# Mutations at the interface between a nanobody and a nucleotidyltransferase domain

The target was a nucleotidyltransferase domain from Actinomyces, and the binder was a nanobody (VHH), numbered here sequentially along its chain.

Target sequence: MTTSATAPSEPVLGPLGLRLRSHRDEVRAYLTGFHMSNVRVFGSTSRGSDRETSDIDLLVQADRAPSLFTLARAERGLQTLLGAPVDIVPDDAIRPDLREQILSEAVPL

Starting nanobody: QVQLQESGGGLVQAGGSLRLSCAVSGITFSSTRGYWYRQAPGKQRELVAIINRYYFEAYADSAKGRFTISRDNTKNTVYLQMDNLKPEDTAVYYCNANPGLNSYWGQGTQVTVSS

Folding the sequences together gives this model.
């Protein structure tokens, strides 16, 4: 059984999804400065169910677990850029009980 | 209206443990991040630990290995378990929540660690 790459069931992007798409190169470049790569979107933004008041949820690959300072700086900078709160989750630090859900809905930025 | 109420502080001997609680009301806590800060006399308030909506935790270097932040979304509560306490952990500990772009603070709970 092959999984179709065509996405007739793909949700229409919500307001934060559209904003994130329009800034995708800037977001990637910014996170590179924190050694974060392979940026993916999950949560309501990936499903197209976000609202203007929603958070943006990003899954990243990090060379090592980010320090509290690094995490706070990265999230604050993206909040300024995107006008919405941003949660960054390293892909090697996902709680086991959430891993399947998050990975299944995550889409590349 | 959003309210945060800290509890669990007190006086403890060095090496002891305390568990701080922060009850959150007026918002759906599962949709926000939880933070613990502390402020020692004469010092600036400093961030101690974060727990996000997806349970990712991060800690200040001074807290790593000794403190554990956790959350119970069914009770709208964030916790800070503090083990192996040291006199330098003496401070007022504040809970903070950031739903959306808003920021809400509790009134703080005093932790005093005697040598």
């Amino acid at each position: 059984m092959t999984t179709s790459a065509t996405a007739p069931s793909e949700p229409v992007l919500g307001p934060l999804g559209l904003r994130l798409r329009s800034h995708r190169d800037e977001v990637r470049a910014y996170l590179t400065g924190f050694h974060m790569s392979n940026v993916r979107v999950f949560g309501s933004t990936s499903r197209g169910s976000d609202r203007e008041t929603s958070d943006i949820d990003l899954l990243v690959q990090a060379d090592r677990a980010p320090s509290l300072f690094t995490l706070a700086r990265a999230e604050r900078g993206l909040q300024t850029l995107l006008g919405a709160p941003v949660d960054i989750v390293p892909d090697d630090a996902i709680r086991p009980d959430l891993r399947e859900q998050i990975l299944s809905e995550a889409v590349p930025l | 209206q959003v309210q945060l109420q800290e509890s669990g502080g007190g006086l403890v001997q060095a090496g002891g443990s305390l568990r701080l609680s922060c009850a959150v009301s007026g918002i759906t806590f599962s949709s926000t991040r939880g933070y613990w800060y502390r402020q020692a006399p004469g010092k600036q308030r400093e961030l101690v630990a974060i727990i996000n909506r997806y349970y990712f935790e991060a800690y200040a270097d001074s807290a790593k290995g000794r403190f554990t932040i956790s959350r119970d979304n069914t009770k709208n509560t964030v916790y800070l378990q503090m083990d192996n306490l040291k006199p330098e952990d003496t401070a007022v500990y504040y809970c903070n929540a950031n739903p959306g772009l808003n920021s809400y603070w509790g009134q703080g709970t005093q932790v005093t660690v005697s040598s």

The site on the target included an acidic cluster (Asp55, Asp57 and Asp87), a helix carrying Leu68 and Leu71, and a nonpolar surface around Phe42, Val89 and Ile102. The starting nanobody approached it mainly through CDR2, with additional contacts from CDR1, CDR3 and the framework.

All structures and outcomes described here were computed, and none was measured by experiment. Each variant was made from, and compared with, the best design at that point, called the parent sequence.

1. G100A, in CDR3, was predicted to destabilize the complex. Gly100 had only grazed the target's Asp55 and Pro85, and the alanine variant could not be placed on the target with confidence. The loop may need glycine's small size or backbone freedom, but the contacts did not establish a cause. Glycine was retained.

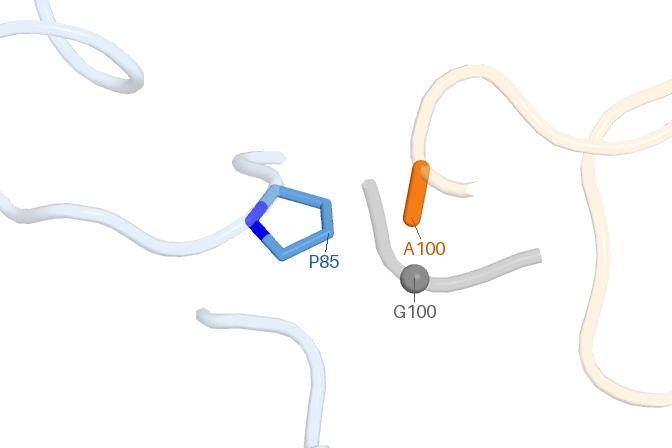
G100A is shown near the target's Pro85, with the variant laid onto the parent's pose, the old side chain in gray, the new one in orange and target residues in blue. These views use one predicted model apiece and draw its polar contacts as dashes; the discussion ignores those that don't recur across predictions.

2. With R53K, in CDR2, predicted affinity rose. Arg53 had packed against the target's Asp55 and formed salt bridges with Asp55, Asp57 and Asp87, whereas Lys53 bridged only to Asp55 and Asp57. The contacts alone did not explain the gain, although the compact charged tip of lysine may fit this acidic cluster more easily. This variant became the parent sequence.

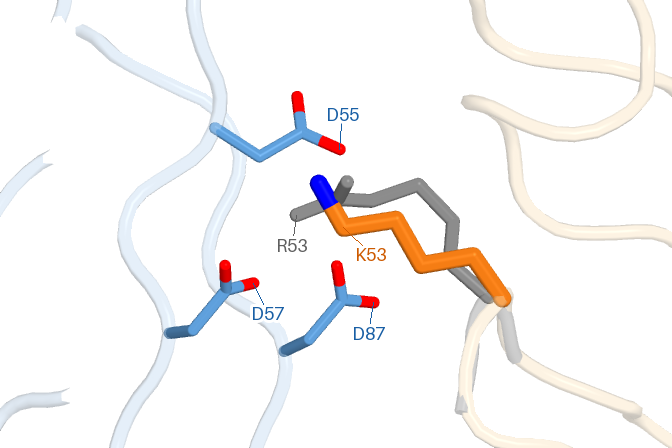
R53K is shown with the target's Asp55, Asp57 and Asp87.

3. R33N, in CDR1, left predicted affinity about the same. Arg33's salt bridges to the target's Asp55 and Asp87 gave way to a hydrogen bond from Asn33 to Asp87. The binder's Lys53 picked up a salt bridge to Asp87, which may have compensated for the lost charge. The parent sequence kept arginine.

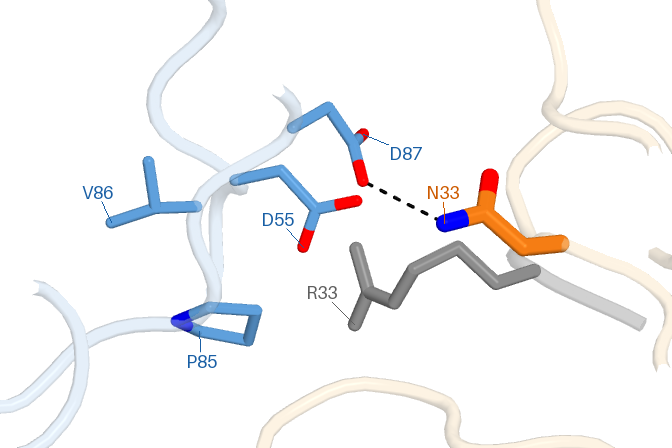
R33N is shown with the target's Asp55, Pro85, Val86 and Asp87.

4. The Y54W variant, altered in CDR2, was expected to be a stronger binder. Tyr54 had packed against the target's Phe42, Asp57 and Val89 and hydrogen bonded to Asp57. Trp54 preserved these interactions and also reached Ile102, while the binder's Phe56 gained contact with the target's Pro66. The larger indole ring probably covered more nonpolar surface while still offering a hydrogen bond donor. Y54W was carried forward.

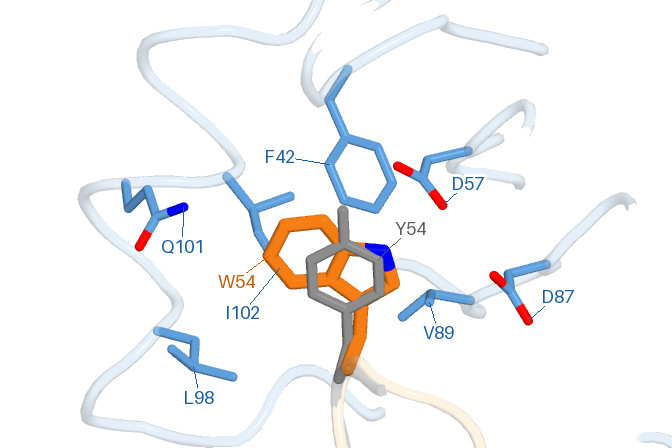
Y54W is shown with the target's Phe42, Asp57, Val89 and Ile102, among other neighbors.

5. Y55F, in CDR2, made little difference to the predicted stability of the complex. Tyr55 had rested against the target's Arg95 and Leu98, and Phe55 kept only the Arg95 contact. Neither the hydroxyl nor the contact with Leu98 appeared to matter much. The mutation was not adopted.

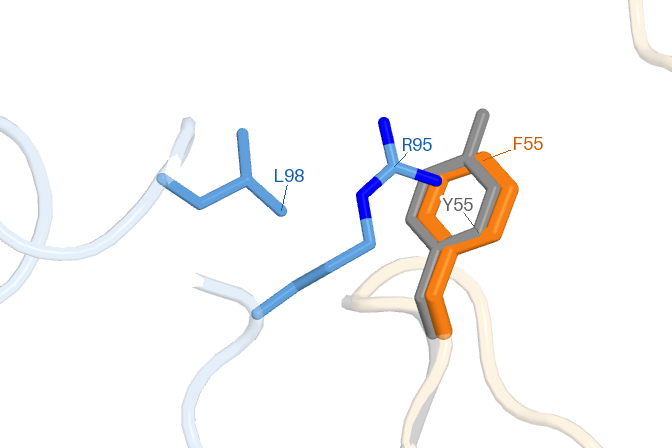
Y55F is shown with the target's Arg95 and Leu98.

6. The CDR2 double mutation F56Y/A58N was predicted to stabilize the complex greatly. Tyr56 kept the phenylalanine's packing against the target's Leu71, Pro90 and Ala93, but no longer touched Pro66. Ala58 had contacted only Leu68, whereas Asn58 packed against Leu68 and Leu71 and hydrogen bonded to the backbone of Pro66. That bond offered a plausible source of stability, although this variant could not separate the effects of the two mutations. Both entered the parent sequence.

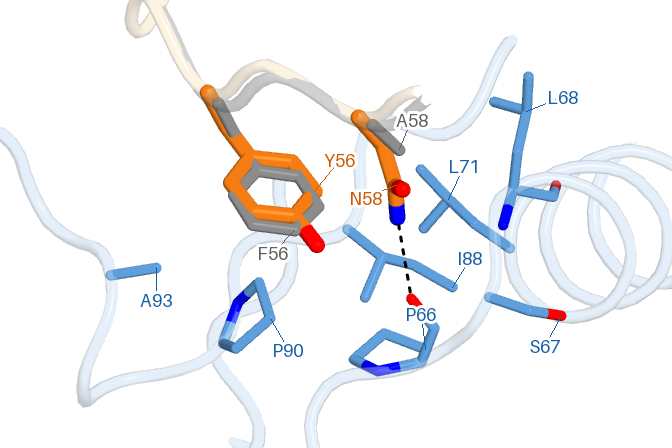
F56Y/A58N is shown with target residues including Pro66, Leu68, Leu71, Pro90 and Ala93.

7. With K53L, in CDR2, predicted affinity fell. Lys53's salt bridges to the target's Asp55 and Asp57 disappeared, and leucine scarcely reached the acidic cluster. The binder's Asn52 also lost its packing against Asp87. A nonpolar side chain is a poor partner for carboxylates, and both lysine and arginine had paired with them, so positive charge seemed important here. Lysine stayed.

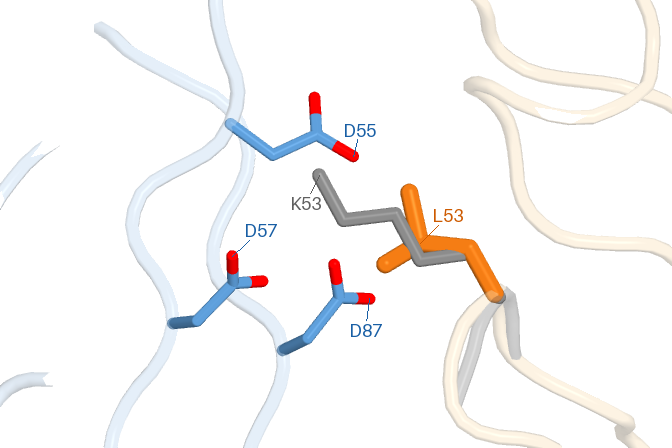
K53L is shown with the target's Asp55, Asp57 and Asp87.

8. The N58L variant, altered in CDR2, was predicted to bind much worse. Like asparagine, leucine packed against the target's Leu68 and Leu71, but it could not hydrogen bond to the backbone of Pro66. Because the two side chains are similar in size, the result suggested that the polar amide mattered more than added hydrophobicity, even beside two leucines. Asn58 was retained.

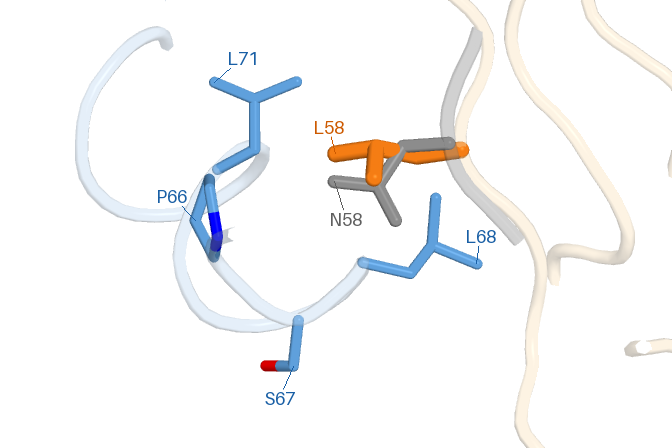
N58L is shown with the target's Pro66, Ser67, Leu68 and Leu71.

9. Y56F, a reversion in CDR2, was predicted to destabilize the complex. Phe56 kept the contacts with the target's Leu71, Pro90 and Ala93 and added Val89, while the binder's Leu101 lost contact with the target's Gly83. The comparison showed that tyrosine made its own predicted contribution when Asn58 was present, although no hydrogen bond from its hydroxyl was seen to explain why. The parent sequence was unchanged.

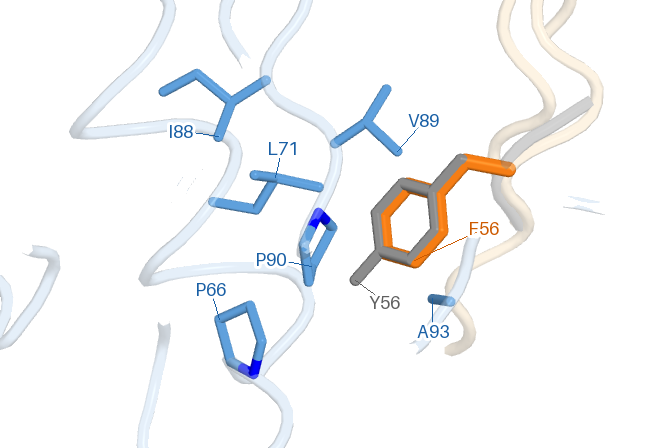
Y56F is shown with target residues including Leu71, Val89, Pro90 and Ala93.

10. The W54I variant, altered in CDR2, was expected to be a weaker binder. Isoleucine still packed against the target's Phe42, Val89 and Ile102, but lost tryptophan's contacts with Gly43 and Asp57, including the hydrogen bond. The salt bridge from the binder's Arg33 to the target's Asp55 also disappeared. Nonpolar bulk alone apparently could not replace a ring bearing a hydrogen bond donor, and Trp54 remained.

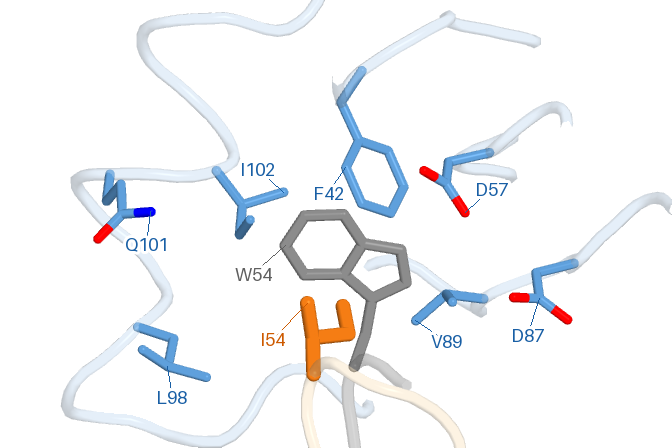
W54I is shown with the target's Phe42, Asp57, Val89 and Ile102, among other neighbors.

11. Y59R/L101H, which combined mutations in CDR2 and CDR3, lowered predicted affinity. Position 59 only brushed the target's Leu68, whether it held tyrosine or arginine. Leu101 had packed against the target's Gln79, Gly83, Ala84 and Pro85, all of which histidine touched only lightly. The loosened CDR3 packing was a plausible cause, but an effect of Arg59 could not be excluded. Neither mutation was kept.

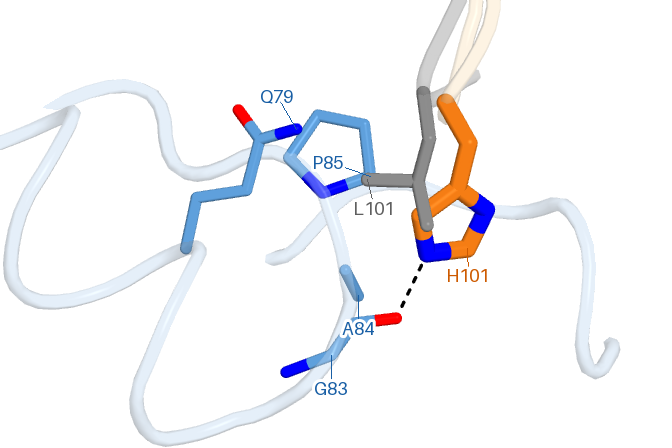
L101H is shown with the target's Gln79, Gly83, Ala84 and Pro85.

12. The Y55R variant, altered in CDR2, was predicted to bind about as well as the parent sequence. Like tyrosine, Arg55 packed against the target's Arg95, bringing like charges together, but it also formed a salt bridge with the target's Asp97. Elsewhere, the binder's Glu57 paired with Arg95, and its Trp54 reached the target's Leu98. The gains and the repulsion may have roughly canceled. Tyrosine was retained.

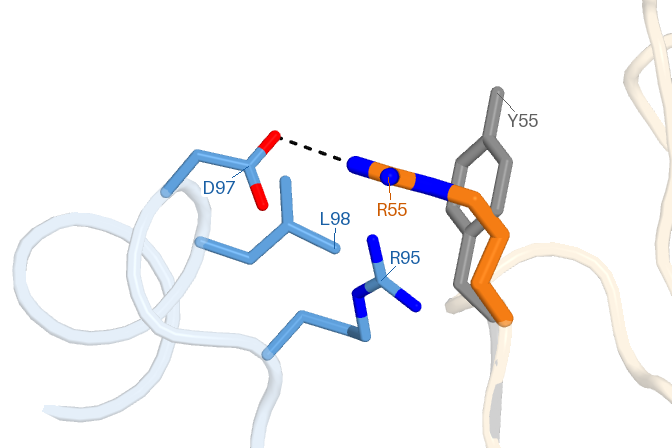
Y55R is shown with the target's Arg95, Asp97 and Leu98.

13. With Y55V, at the same CDR2 position, predicted affinity fell sharply. Valine still contacted the target's Arg95, and the binder's Leu101 lost contact with the target's Gly83, changes too modest to explain the result. Tyrosine, phenylalanine and arginine all extend farther and end in a flat group, so valine may have covered Arg95 poorly, or its branching near the backbone may have strained the loop. The mutation was discarded.

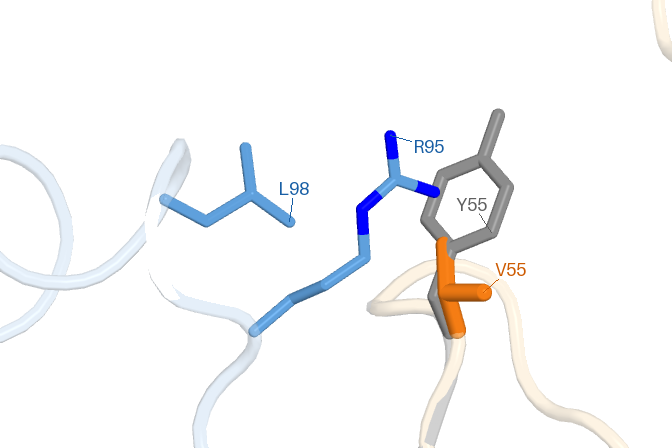
Y55V is shown with the target's Arg95 and Leu98.

14. W54R, in CDR2, was predicted to destabilize the complex severely. Trp54 had lain against the target's Phe42, Gly43, Asp57, Val89 and Ile102, but no reliable binding arrangement emerged for the arginine variant. Despite the nearby aspartate, a flexible, charged side chain was probably ill suited to this largely nonpolar surface. The parent sequence kept tryptophan.

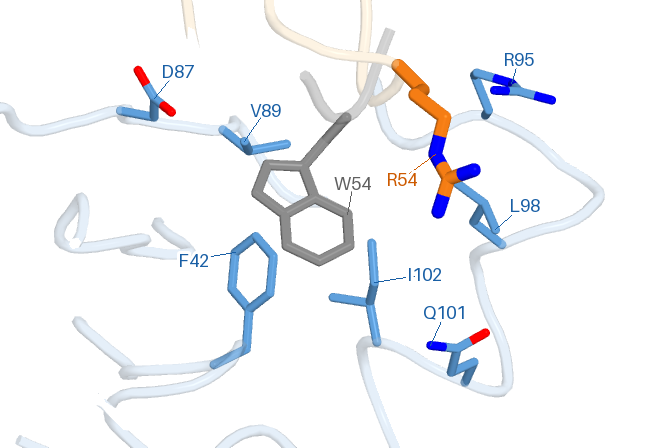
W54R is shown with target residues including Phe42, Val89, Leu98 and Ile102.

15. The L101D variant, altered in CDR3, was predicted to bind worse. Leucine's packing against the target's Gln79, Gly83, Ala84 and Pro85 shrank to a marginal contact with Gln79. Aspartate is short and costly to strip of water, which probably made it a poor match for this uncharged patch. Leu101 stayed.

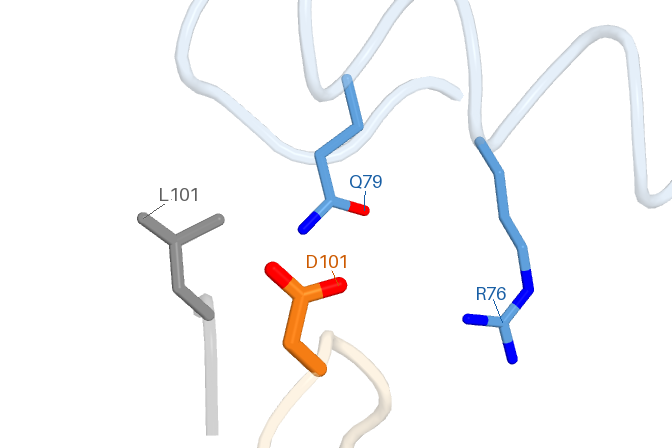
L101D is shown with the target's Arg76 and Gln79, with the parent binder laid onto the variant's pose.

16. The R33K/N58V variant, altered in CDR1 and CDR2, was expected to be a much weaker binder. Lys33 kept the salt bridge to the target's Asp87, exchanged Asp55 for Glu75 and hydrogen bonded to the backbone of Val86. Val58 packed against the target's Ser67, Leu68 and Leu71 but lacked the hydrogen bond to Pro66. The binder's Asn52 and Leu101 also lost packing. The missing bond at position 58 echoed N58L, although the two mutations could not be judged separately. Neither was adopted.

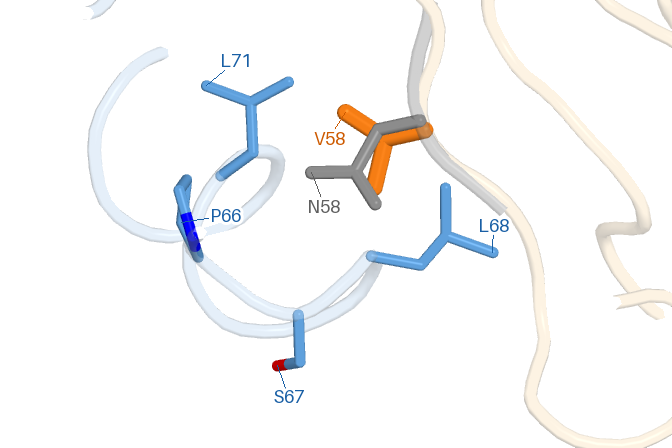
N58V is shown with the target's Pro66, Ser67, Leu68 and Leu71.

17. L101I, in CDR3, reduced predicted affinity. Isoleucine made only glancing contact with the target's Gln79 and Pro85, losing leucine's fit across the patch, and the binder's Arg33 no longer packed against the target's Asp87. Since leucine and isoleucine are isomers, shape appeared to matter here as well as hydrophobicity. Leucine was retained.

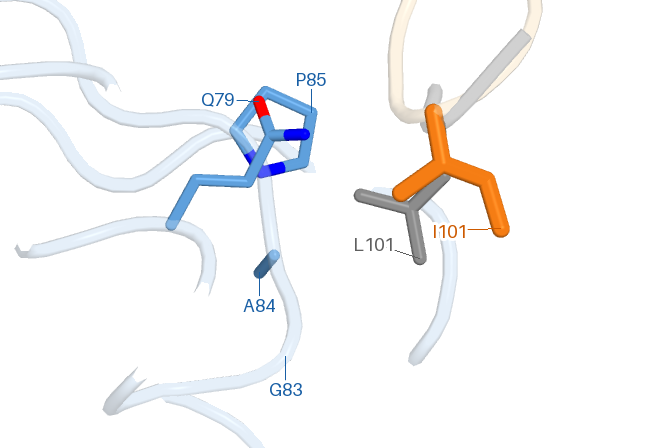
L101I is shown with the target's Gln79, Gly83, Ala84 and Pro85.

18. The CDR2 double variant Y56N/Y59L was predicted to bind much worse. Asn56 hydrogen bonded to the backbone of the target's Ala93 but gave up the ring's packing against Leu71, Pro90 and Ala93. Leu59, like tyrosine, hardly touched the target's Leu68. Loss of the ring at position 56 was the likelier cause, though it was not tested alone. The parent sequence was unchanged.

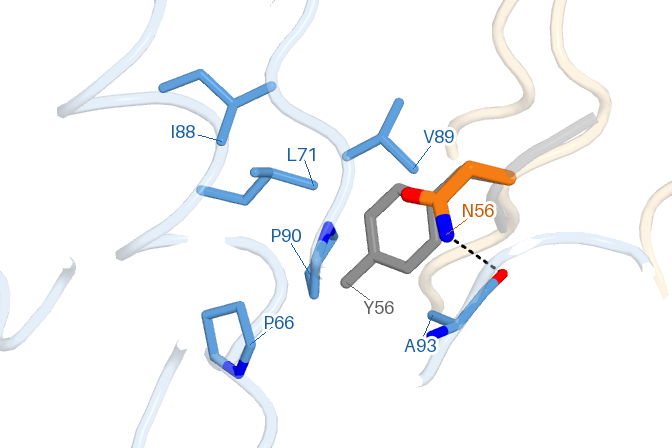
Y56N is shown with target residues including Leu71, Pro90 and Ala93.

19. With I50R/Y56W, both in CDR2, predicted affinity fell steeply. Arg50 kept isoleucine's contact with the target's Leu68 and added Leu71 and a salt bridge to Glu75. Trp56 extended tyrosine's packing to the target's Pro66, Ile88 and Val89. However, the binder's Asn58 lost both its hydrogen bond to Pro66 and its packing against Leu68, and its Asn52 lost contact with Asp87. One or both bulkier side chains may have displaced these neighbors. Neither mutation was carried forward.

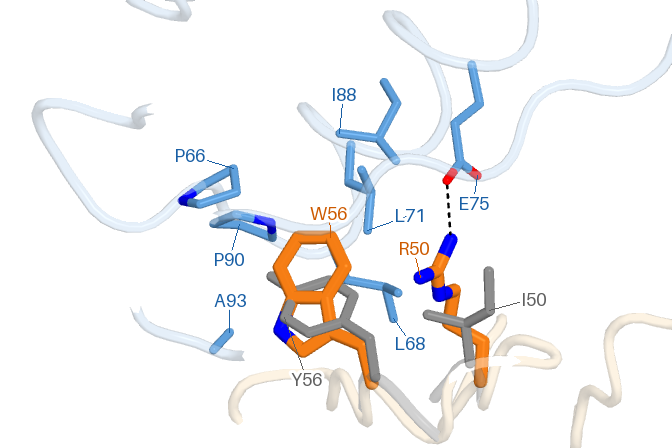
I50R/Y56W is shown with target residues including Pro66, Leu68, Leu71, Glu75 and Pro90.

The best design overall was variant 6, which carried R53K/Y54W/F56Y/A58N, all in CDR2. It was predicted to bind far better than the starting nanobody, and its interface was modelled with confidence.

Final nanobody: QVQLQESGGGLVQAGGSLRLSCAVSGITFSSTRGYWYRQAPGKQRELVAIINKWYYENYADSAKGRFTISRDNTKNTVYLQMDNLKPEDTAVYYCNANPGLNSYWGQGTQVTVSS

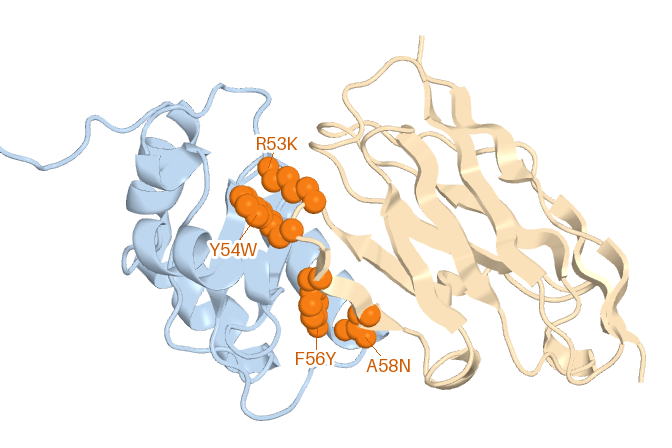
The whole final complex is shown with the target in pale blue, the binder in pale orange and the side chains that differ from the start as orange spheres.

Against this target, the predictions favored a binder whose CDR2 carried most of the interface. They favored a positive charge at position 53, preferably lysine, facing the target's Asp55 and Asp57, and tryptophan at position 54 to cover Phe42, Val89 and Ile102 while hydrogen bonding to Asp57. Tyrosine was preferred at position 56, against the target's Leu71, Pro90 and Ala93, and asparagine at position 58, where it could reach the backbone of Pro66. In CDR3, the predictions favored glycine at position 100 and leucine at position 101, the latter fitted to the target's Gln79, Gly83, Ala84 and Pro85. There was more latitude at position 33, which accepted arginine or asparagine, and at position 55, which accepted tyrosine, phenylalanine or arginine.

The predictions disfavored nonpolar replacements at positions 53 and 58, loss of the aromatic ring at 54, valine at 55, and a charged or differently branched side chain at 101. They also argued against enlarging positions 50 and 56 together, where new contacts came at the expense of the hydrogen bond made by Asn58.